Q: The target is a MarR family winged helix-turn-helix transcriptional regulator from Hyphomicrobiales: MTKKNSKTPLTVSRPDLLVDGSDEAFRDLLSDLFAFSQHLQETRARFAGFVGLSPAQYMILIAIDRLEDSGDMGINQVAAHLHYSGAFVTIEVNHLVKAGLVAKAPHPTDGRRVVLRVTPAGRATLARLAAFQAPVNDALFAPLDAESFSSLCRIMQSLSDNGDKAVRLAEYLHPATEDRFGG

The starting binder is: ESNKELLEKYIKALEKAFKKGIKEVKDDSDSDDSDSDEEIKKLIKSRYKSHKEFMKITYEAFEEGELSKKIAKEYLKDILNIFKKAVKYAIEDR

Modelled complex:
Amino acid sequence: MTKKNSKTPLTVSRPDLLVDGSDEAFRDLLSDLFAFSQHLQETRARFAGFVGLSPAQYMILIAIDRLEDSGDMGINQVAAHLHYSGAFVTIEVNHLVKAGLVAKAPHPTDGRRVVLRVTPAGRATLARLAAFQAPVNDALFAPLDAESFSSLCRIMQSLSDNGDKAVRLAEYLHPATEDRFGG
Amino acid sequence: ESNKELLEKYIKALEKAFKKGIKEVKDDSDSDDSDSDEEIKKLIKSRYKSHKEFMKITYEAFEEGELSKKIAKEYLKDILNIFKKAVKYAIEDR
């Protein structure tokens, strides 16, 4: 078996991520992820616009709706879930409260905290939104069948759970002194 | 039109759109691809159930005084019209 020429620079070293000694498949995967992420972001912006919200307000409303059953969904929990700053989430939640889509209540055991809930008007907004979102999401993910969808879910959750380690490694190898990335 | 009749009007229109969509799959289908037709019918049925629930959620917000009647009608109309458009798209794109 001929050894691959060492002049070809690899961007990944794990043999499991190489095909015939090449990182071309890995590079294609990254390119496809970025391209799909752009499509995903564009559709989310269209969804937000459909209901008259900024993309951030849209994401925050969805997060509150998804997580409010925990009974402990406040500013910090939303901020952590979405990787936004607490100050930013406070501003956008206040817009949602003014719009009548979200309500604040005192936390049952810590009066310095608030609990966030979607109002009936907010639920109606989300229902109208879901009517628009479903066919678009079906189209975005049309190439998947049940088996490939299940595999993708498992893979993406594993990558998501692991990703913090890679971010910490990048900081260790080259600390961001004045250009720290938000988020 | 009474408040109760508002929801009933849109639920009936949604059911009519659902039945029309199912019929159009049969009438417009390629005779050799019954598996594709069945998948499209399942999709239409799933969306019909969801849009029916979306209409009920909208009406509930109106009854609780959180939506004006004008806004509730606008939402109900959007939910119905988007269902119709999405069904047409699914049939023509198959």

A: All structures and binding changes discussed here are computed predictions, not laboratory measurements.

Q: What would you expect the binder substitutions I57->L/E66->R/A86->V to do to binding?

A: Probably weaken it greatly. In the starting binder, I57 on helix 2 lies against target R123 and A127, loop residue E66 against target P120 and A121, and A86 on helix 3 against target P135. The mutant cannot be placed reliably, so no single substitution can be blamed. The starting design remains the incumbent.

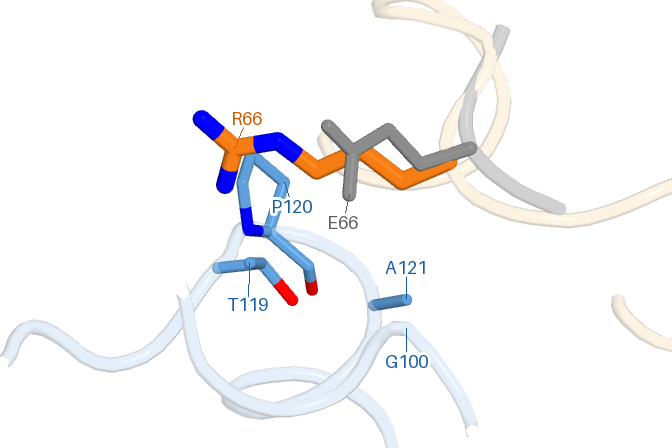
E66->R, overlaid on the earlier pose near target P120 and A121, with the old side chain gray, the new one orange and target residues blue. Here and below, any dashes link polar atoms that lie close in one sampled model; the text counts only contacts that most of the models share.

Q: Following I57->V/A61->E/E66->A, how does the binder compare with the incumbent?

A: It is predicted to bind far worse, with no dependable pose. Valine shortens the side chain reaching target R123 and A127, while glutamate puts bulk and charge where the binder's small A61 meets target P120. Either could hurt, as could trimming E66.

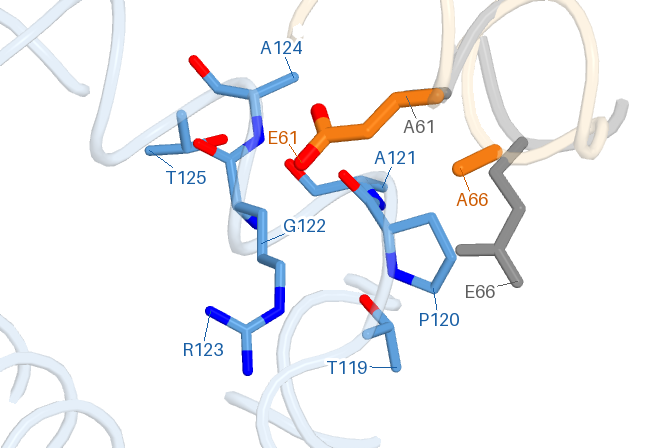
E66->A and A61->E, overlaid on the earlier pose near target P120, A121 and A124.

Q: What would you expect from E66->K/E74->V/D78->T?

A: Expect much weaker binding. On binder helix 3, E74 only grazes target R128, but D78 forms a salt bridge with it. Removing both acids and reversing the loop charge may leave that arginine poorly matched, though the pose is too uncertain to tell.

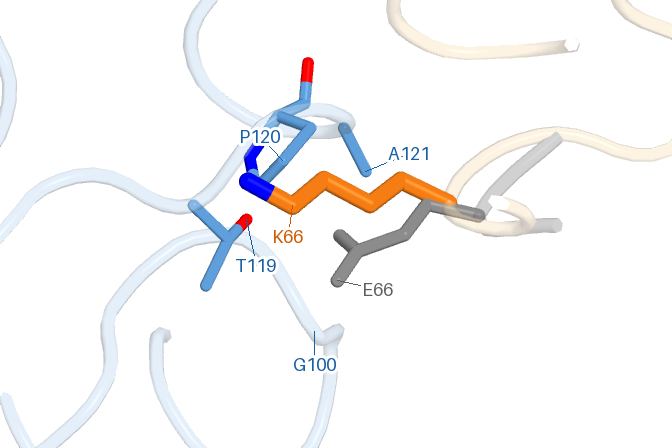
E66->K, overlaid on the earlier pose near target T119, P120 and A121.

Q: What is the expected outcome of T58->V/E66->G?

A: Likely comparable to the incumbent, which stays. On binder helix 2, valine replaces a threonine that brushes target A124 and makes fuller nonpolar contact. Glycine gives up most of the loop's contact with target P120 and A121. Meanwhile, binder E64 gains a salt bridge to target R123, and binder I79 reaches target A131. The E66 side chain appears dispensable.

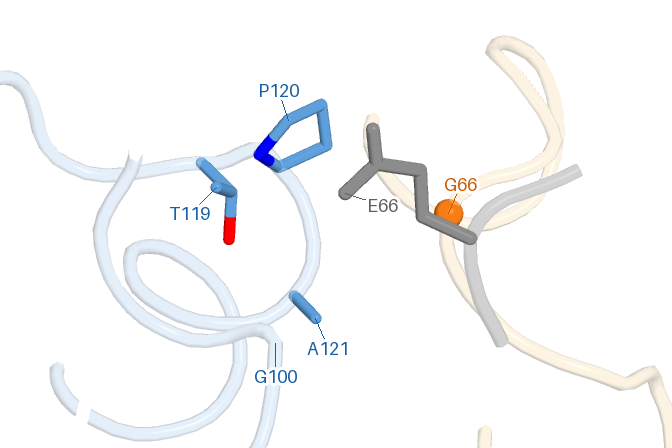
E66->G near target T119, P120 and A121.

Q: Does F54->Y/D78->Y improve binding?

A: No, the prediction is a large regression, without a credible pose. Binder F54, on helix 2, covers target A127, A130 and A131. Tyrosine keeps that ring, whereas at binder position 78 it replaces the acid paired with target R128. The latter looks more disruptive, but this mutant does not separate them.

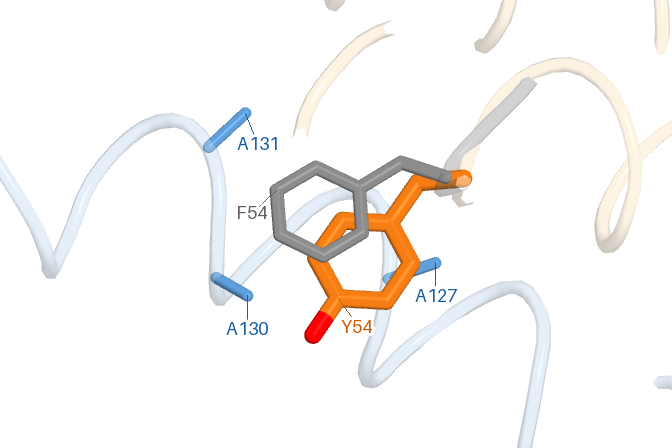
F54->Y, overlaid on the earlier pose near target A127, A130 and A131.

Q: What should H51->F/E66->G do to binding?

A: Probably strengthen it. Binder H51, on helix 2, touches target A131, and phenylalanine extends that contact to target P135. A nonpolar ring plausibly suits alanine and proline better than polar histidine does. Glycine again loosens the loop contact, and the binder's E64 bridge and added I79 contact reappear. Since those also arose in the neutral T58->V/E66->G mutant, F51 is the likelier contributor. Both substitutions carry forward in the new incumbent.

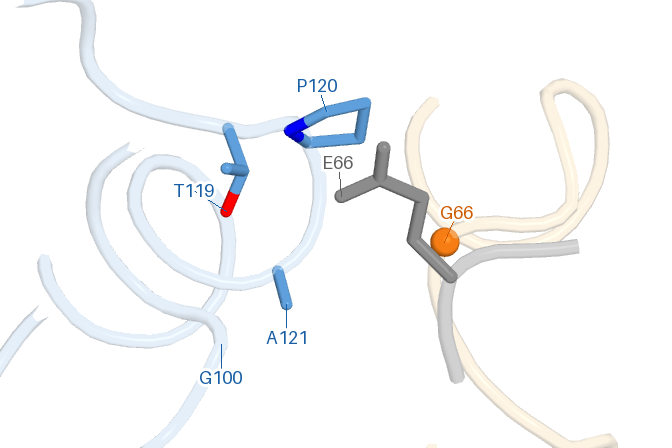
E66->G beside target P120 and A121.

Q: After G66->D/L67->Y/Y75->H, how does binding compare?

A: It is predicted to be far worse. Binder D66 makes no lasting contact. In the loop, Y67 keeps leucine's contacts with target A121 and A124 and adds a hydrogen bond to the A121 backbone. On helix 3, H75 still meets target A124 and R128, and binder A61 now reaches target A124. These contacts do not explain the loss, although histidine offers less nonpolar surface than tyrosine.

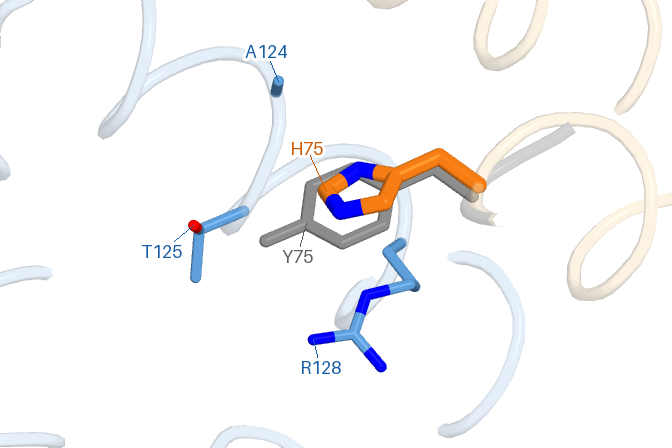
Y75->H near target A124, T125 and R128.

Q: What would you expect if R47->V/G66->D/D78->E were applied?

A: Expect much weaker binding, with the binder's placement unresolved. Binder R47, on helix 2, rests against target P135 and pairs with target D138, and valine has neither the reach nor the charge to copy it. Glutamate at binder position 78 keeps the charge but may misalign the bridge to target R128. A contribution from D66 cannot be excluded.

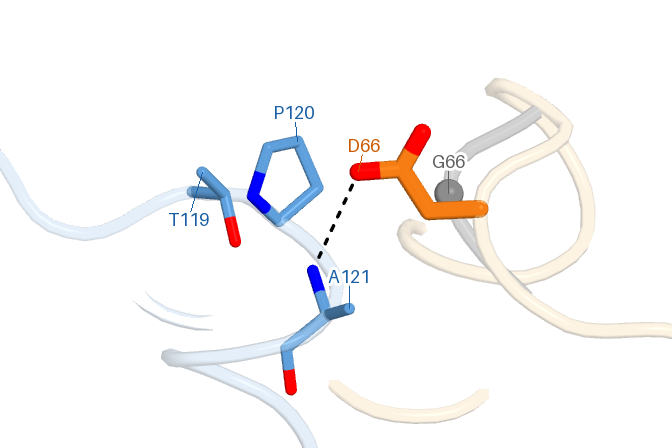
G66->D near target T119, P120 and A121.

Q: What is the outlook for F51->Y/F54->N/D78->N?

A: Likely severely impaired relative to the incumbent. Binder Y51 hydrogen-bonds to the backbone of target A131 but loses target P135. Binder N54 retains target A127 while uncovering A130 and A131. Binder N78 still touches target R128 but cannot form a salt bridge. The new hydrogen bond seems poor compensation for lost nonpolar coverage and charge pairing.

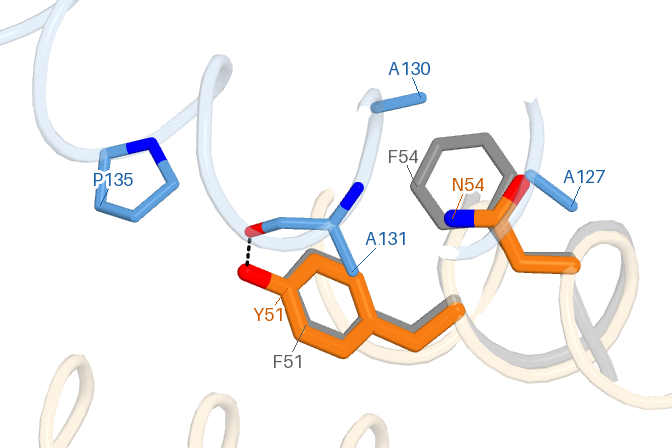
F54->N and F51->Y near target A127, A130, A131 and P135.

Q: Is F51->S/F54->P/I79->V an improvement?

A: No, a large regression is predicted. Binder S51 loses steady contact with the target, and P54 reaches only target A127. On helix 3, V79 keeps target A131 but loses R128, which binder D78 now lies against. The binder's E64 bridge to target R123 also disappears. Removing both rings probably exposes the target's alanine patch, and proline may distort helix 2.

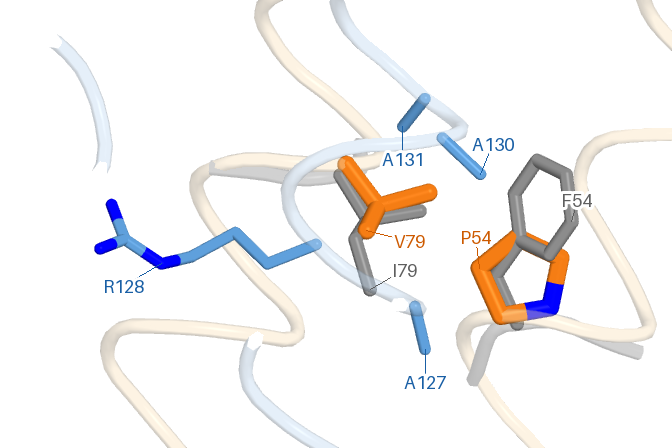
F54->P and I79->V near target A127, R128, A130 and A131.

Q: What would Y75->W/I79->V do to binding?

A: Probably weaken it greatly. Binder Y75 lies against target A124 and R128, and binder I79 against target R128 and A131. Enlarging one and shortening the other may spoil the fit around the arginine, but there is no trustworthy pose to confirm this.

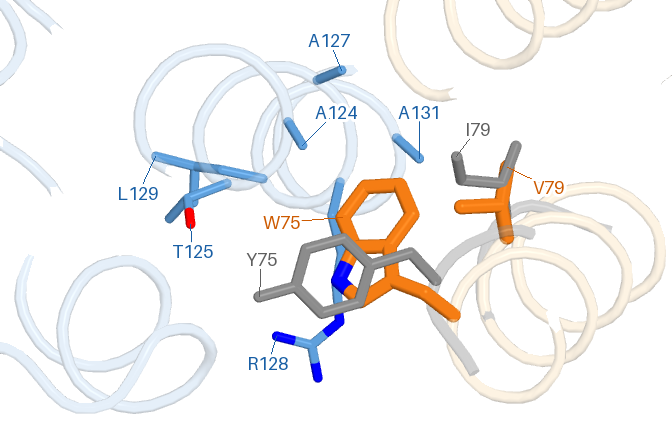
Y75->W and I79->V, overlaid on the earlier pose near target A124, R128 and A131.

Q: With F54->Y/E74->S, how does the binder compare with the incumbent?

A: It is predicted to bind comparably, and neither substitution is kept. Binder Y54 covers target A127, A130 and A131 just as phenylalanine does, while position 74 has no persistent contact before or after. This tolerance points to D78->Y as the likelier problem in the earlier F54->Y/D78->Y mutant.

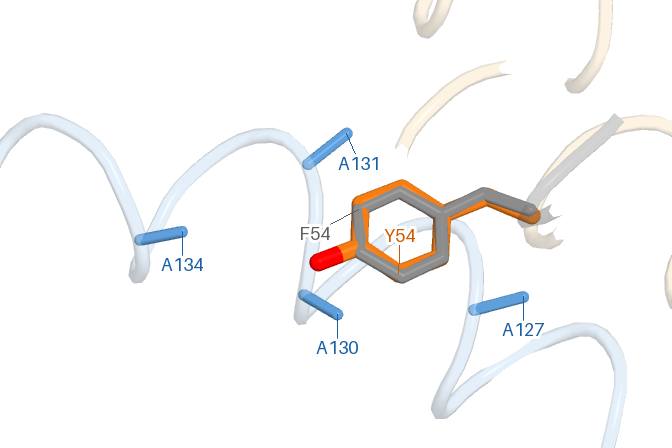
F54->Y near target A127, A130, A131 and A134.

Q: What would you expect from F54->Q/A61->E/I82->M?

A: Expect far weaker binding, with no well-defined pose. The binder trades its ring over the target's alanines for a polar side chain and puts an acid beside target P120. On helix 3, flexible methionine replaces I82, which nestles against target F50 and F132. Each could disturb a nonpolar contact, and their effects cannot be separated.

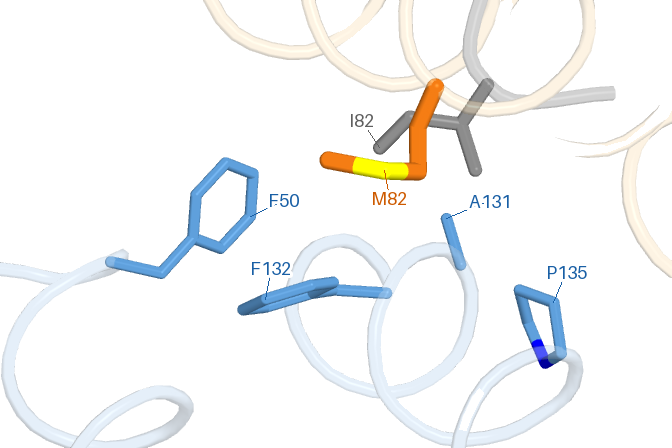
I82->M near target F50, A131, F132 and P135.

Q: What is the expected outcome of F54->L/I79->M?

A: Likely impaired relative to the incumbent. Binder L54 still reaches target A127, A130 and A131, and M79 adds target A127 to its contacts with R128 and A131. However, binder F51 loses target P135. Staying nonpolar may limit the damage, but side-chain shape seems to matter too.

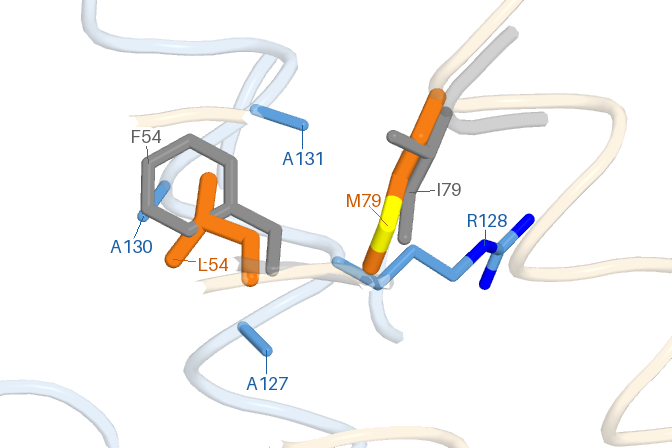
F54->L and I79->M near target A127, R128, A130 and A131.

Q: Does K4->E/F54->Y/T58->V improve binding?

A: Yes, an improvement is predicted, and all three carry forward in the new incumbent. Binder position 4, on helix 1, has no steady target contact with either charge. Y54 preserves the cover over target A127, A130 and A131. V58 settles against target A124, where threonine only skims A124 and A127. Swapping a hydroxyl for a methyl may suit this surface, but T58->V and F54->Y each appeared in neutral mutants, so no single substitution earns the credit.

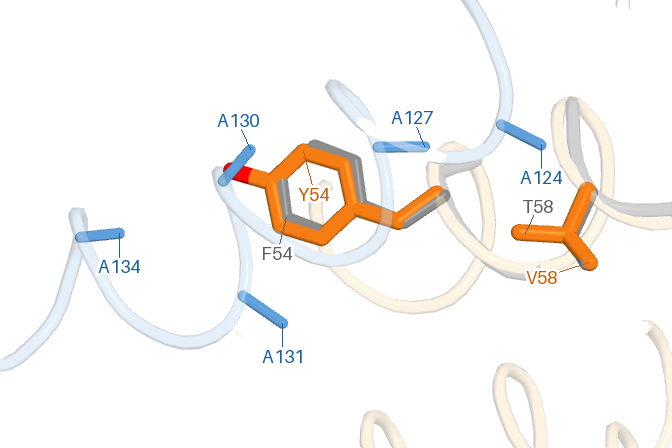
F54->Y and T58->V near target A124, A127, A130 and A131.

Q: What should A61->P/I79->V do to binding?

A: Probably weaken it greatly. Binder P61 keeps target P120 and adds A124, but V79 again loses target R128. Binder E64 loses its bridge to target R123, and binder L67 loses target A124. Proline may bend the end of helix 2, though valine is also suspect, since every mutant carrying I79->V fares badly. The incumbent stays.

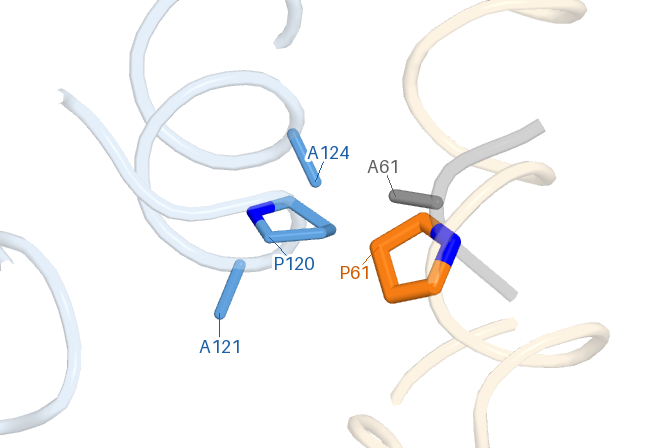
A61->P near target P120, A121 and A124.

Q: Which design is best overall?

A: The one carrying K4->E/H51->F/F54->Y/T58->V/E66->G, which has a confidently modelled interface and is predicted to bind better than the start: ESNEELLEKYIKALEKAFKKGIKEVKDDSDSDDSDSDEEIKKLIKSRYKSFKEYMKIVYEAFEEGGLSKKIAKEYLKDILNIFKKAVKYAIEDR

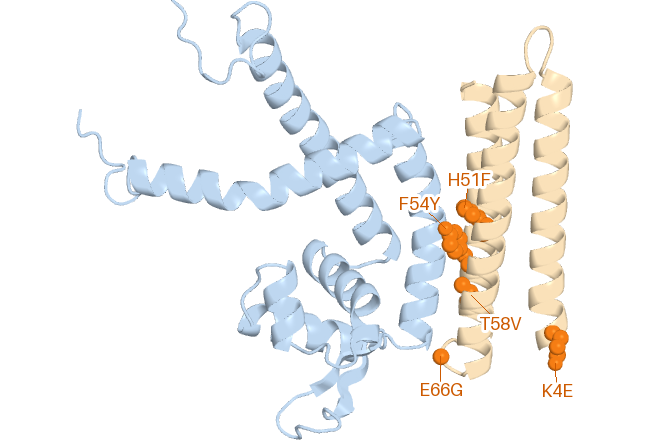
The whole final complex, with the target pale blue, the binder pale orange and side chains that differ from the start as orange spheres.

Q: What does this target want from a binder?

A: The predictions favor nonpolar cover from binder helices 2 and 3 over a helical, alanine-rich surface, with complementary charges around it. On helix 2, that means phenylalanine at 51 against target A131 and P135, and phenylalanine or tyrosine at 54 over target A127, A130 and A131. Binder I57, V58 and a small A61 continue the cover toward target P120.

In the binder's loop, glycine suffices at 66, while L67 meets target A121 and A124. On helix 3, the favored designs keep Y75 and I79 against target R128, I82 against target F50 and F132, and A86 against target P135. Their salt bridges join binder R47 to target D138, binder E64 to target R123, and binder D78 to target R128.

The predictions disfavor small or nonaromatic polar residues at binder positions 51 and 54, proline in helix 2, glutamate at 61, shortening I79 and replacing D78. These warnings come from combined substitutions, so each is an inference. An added hydrogen bond or extra contact does not by itself assure better predicted binding.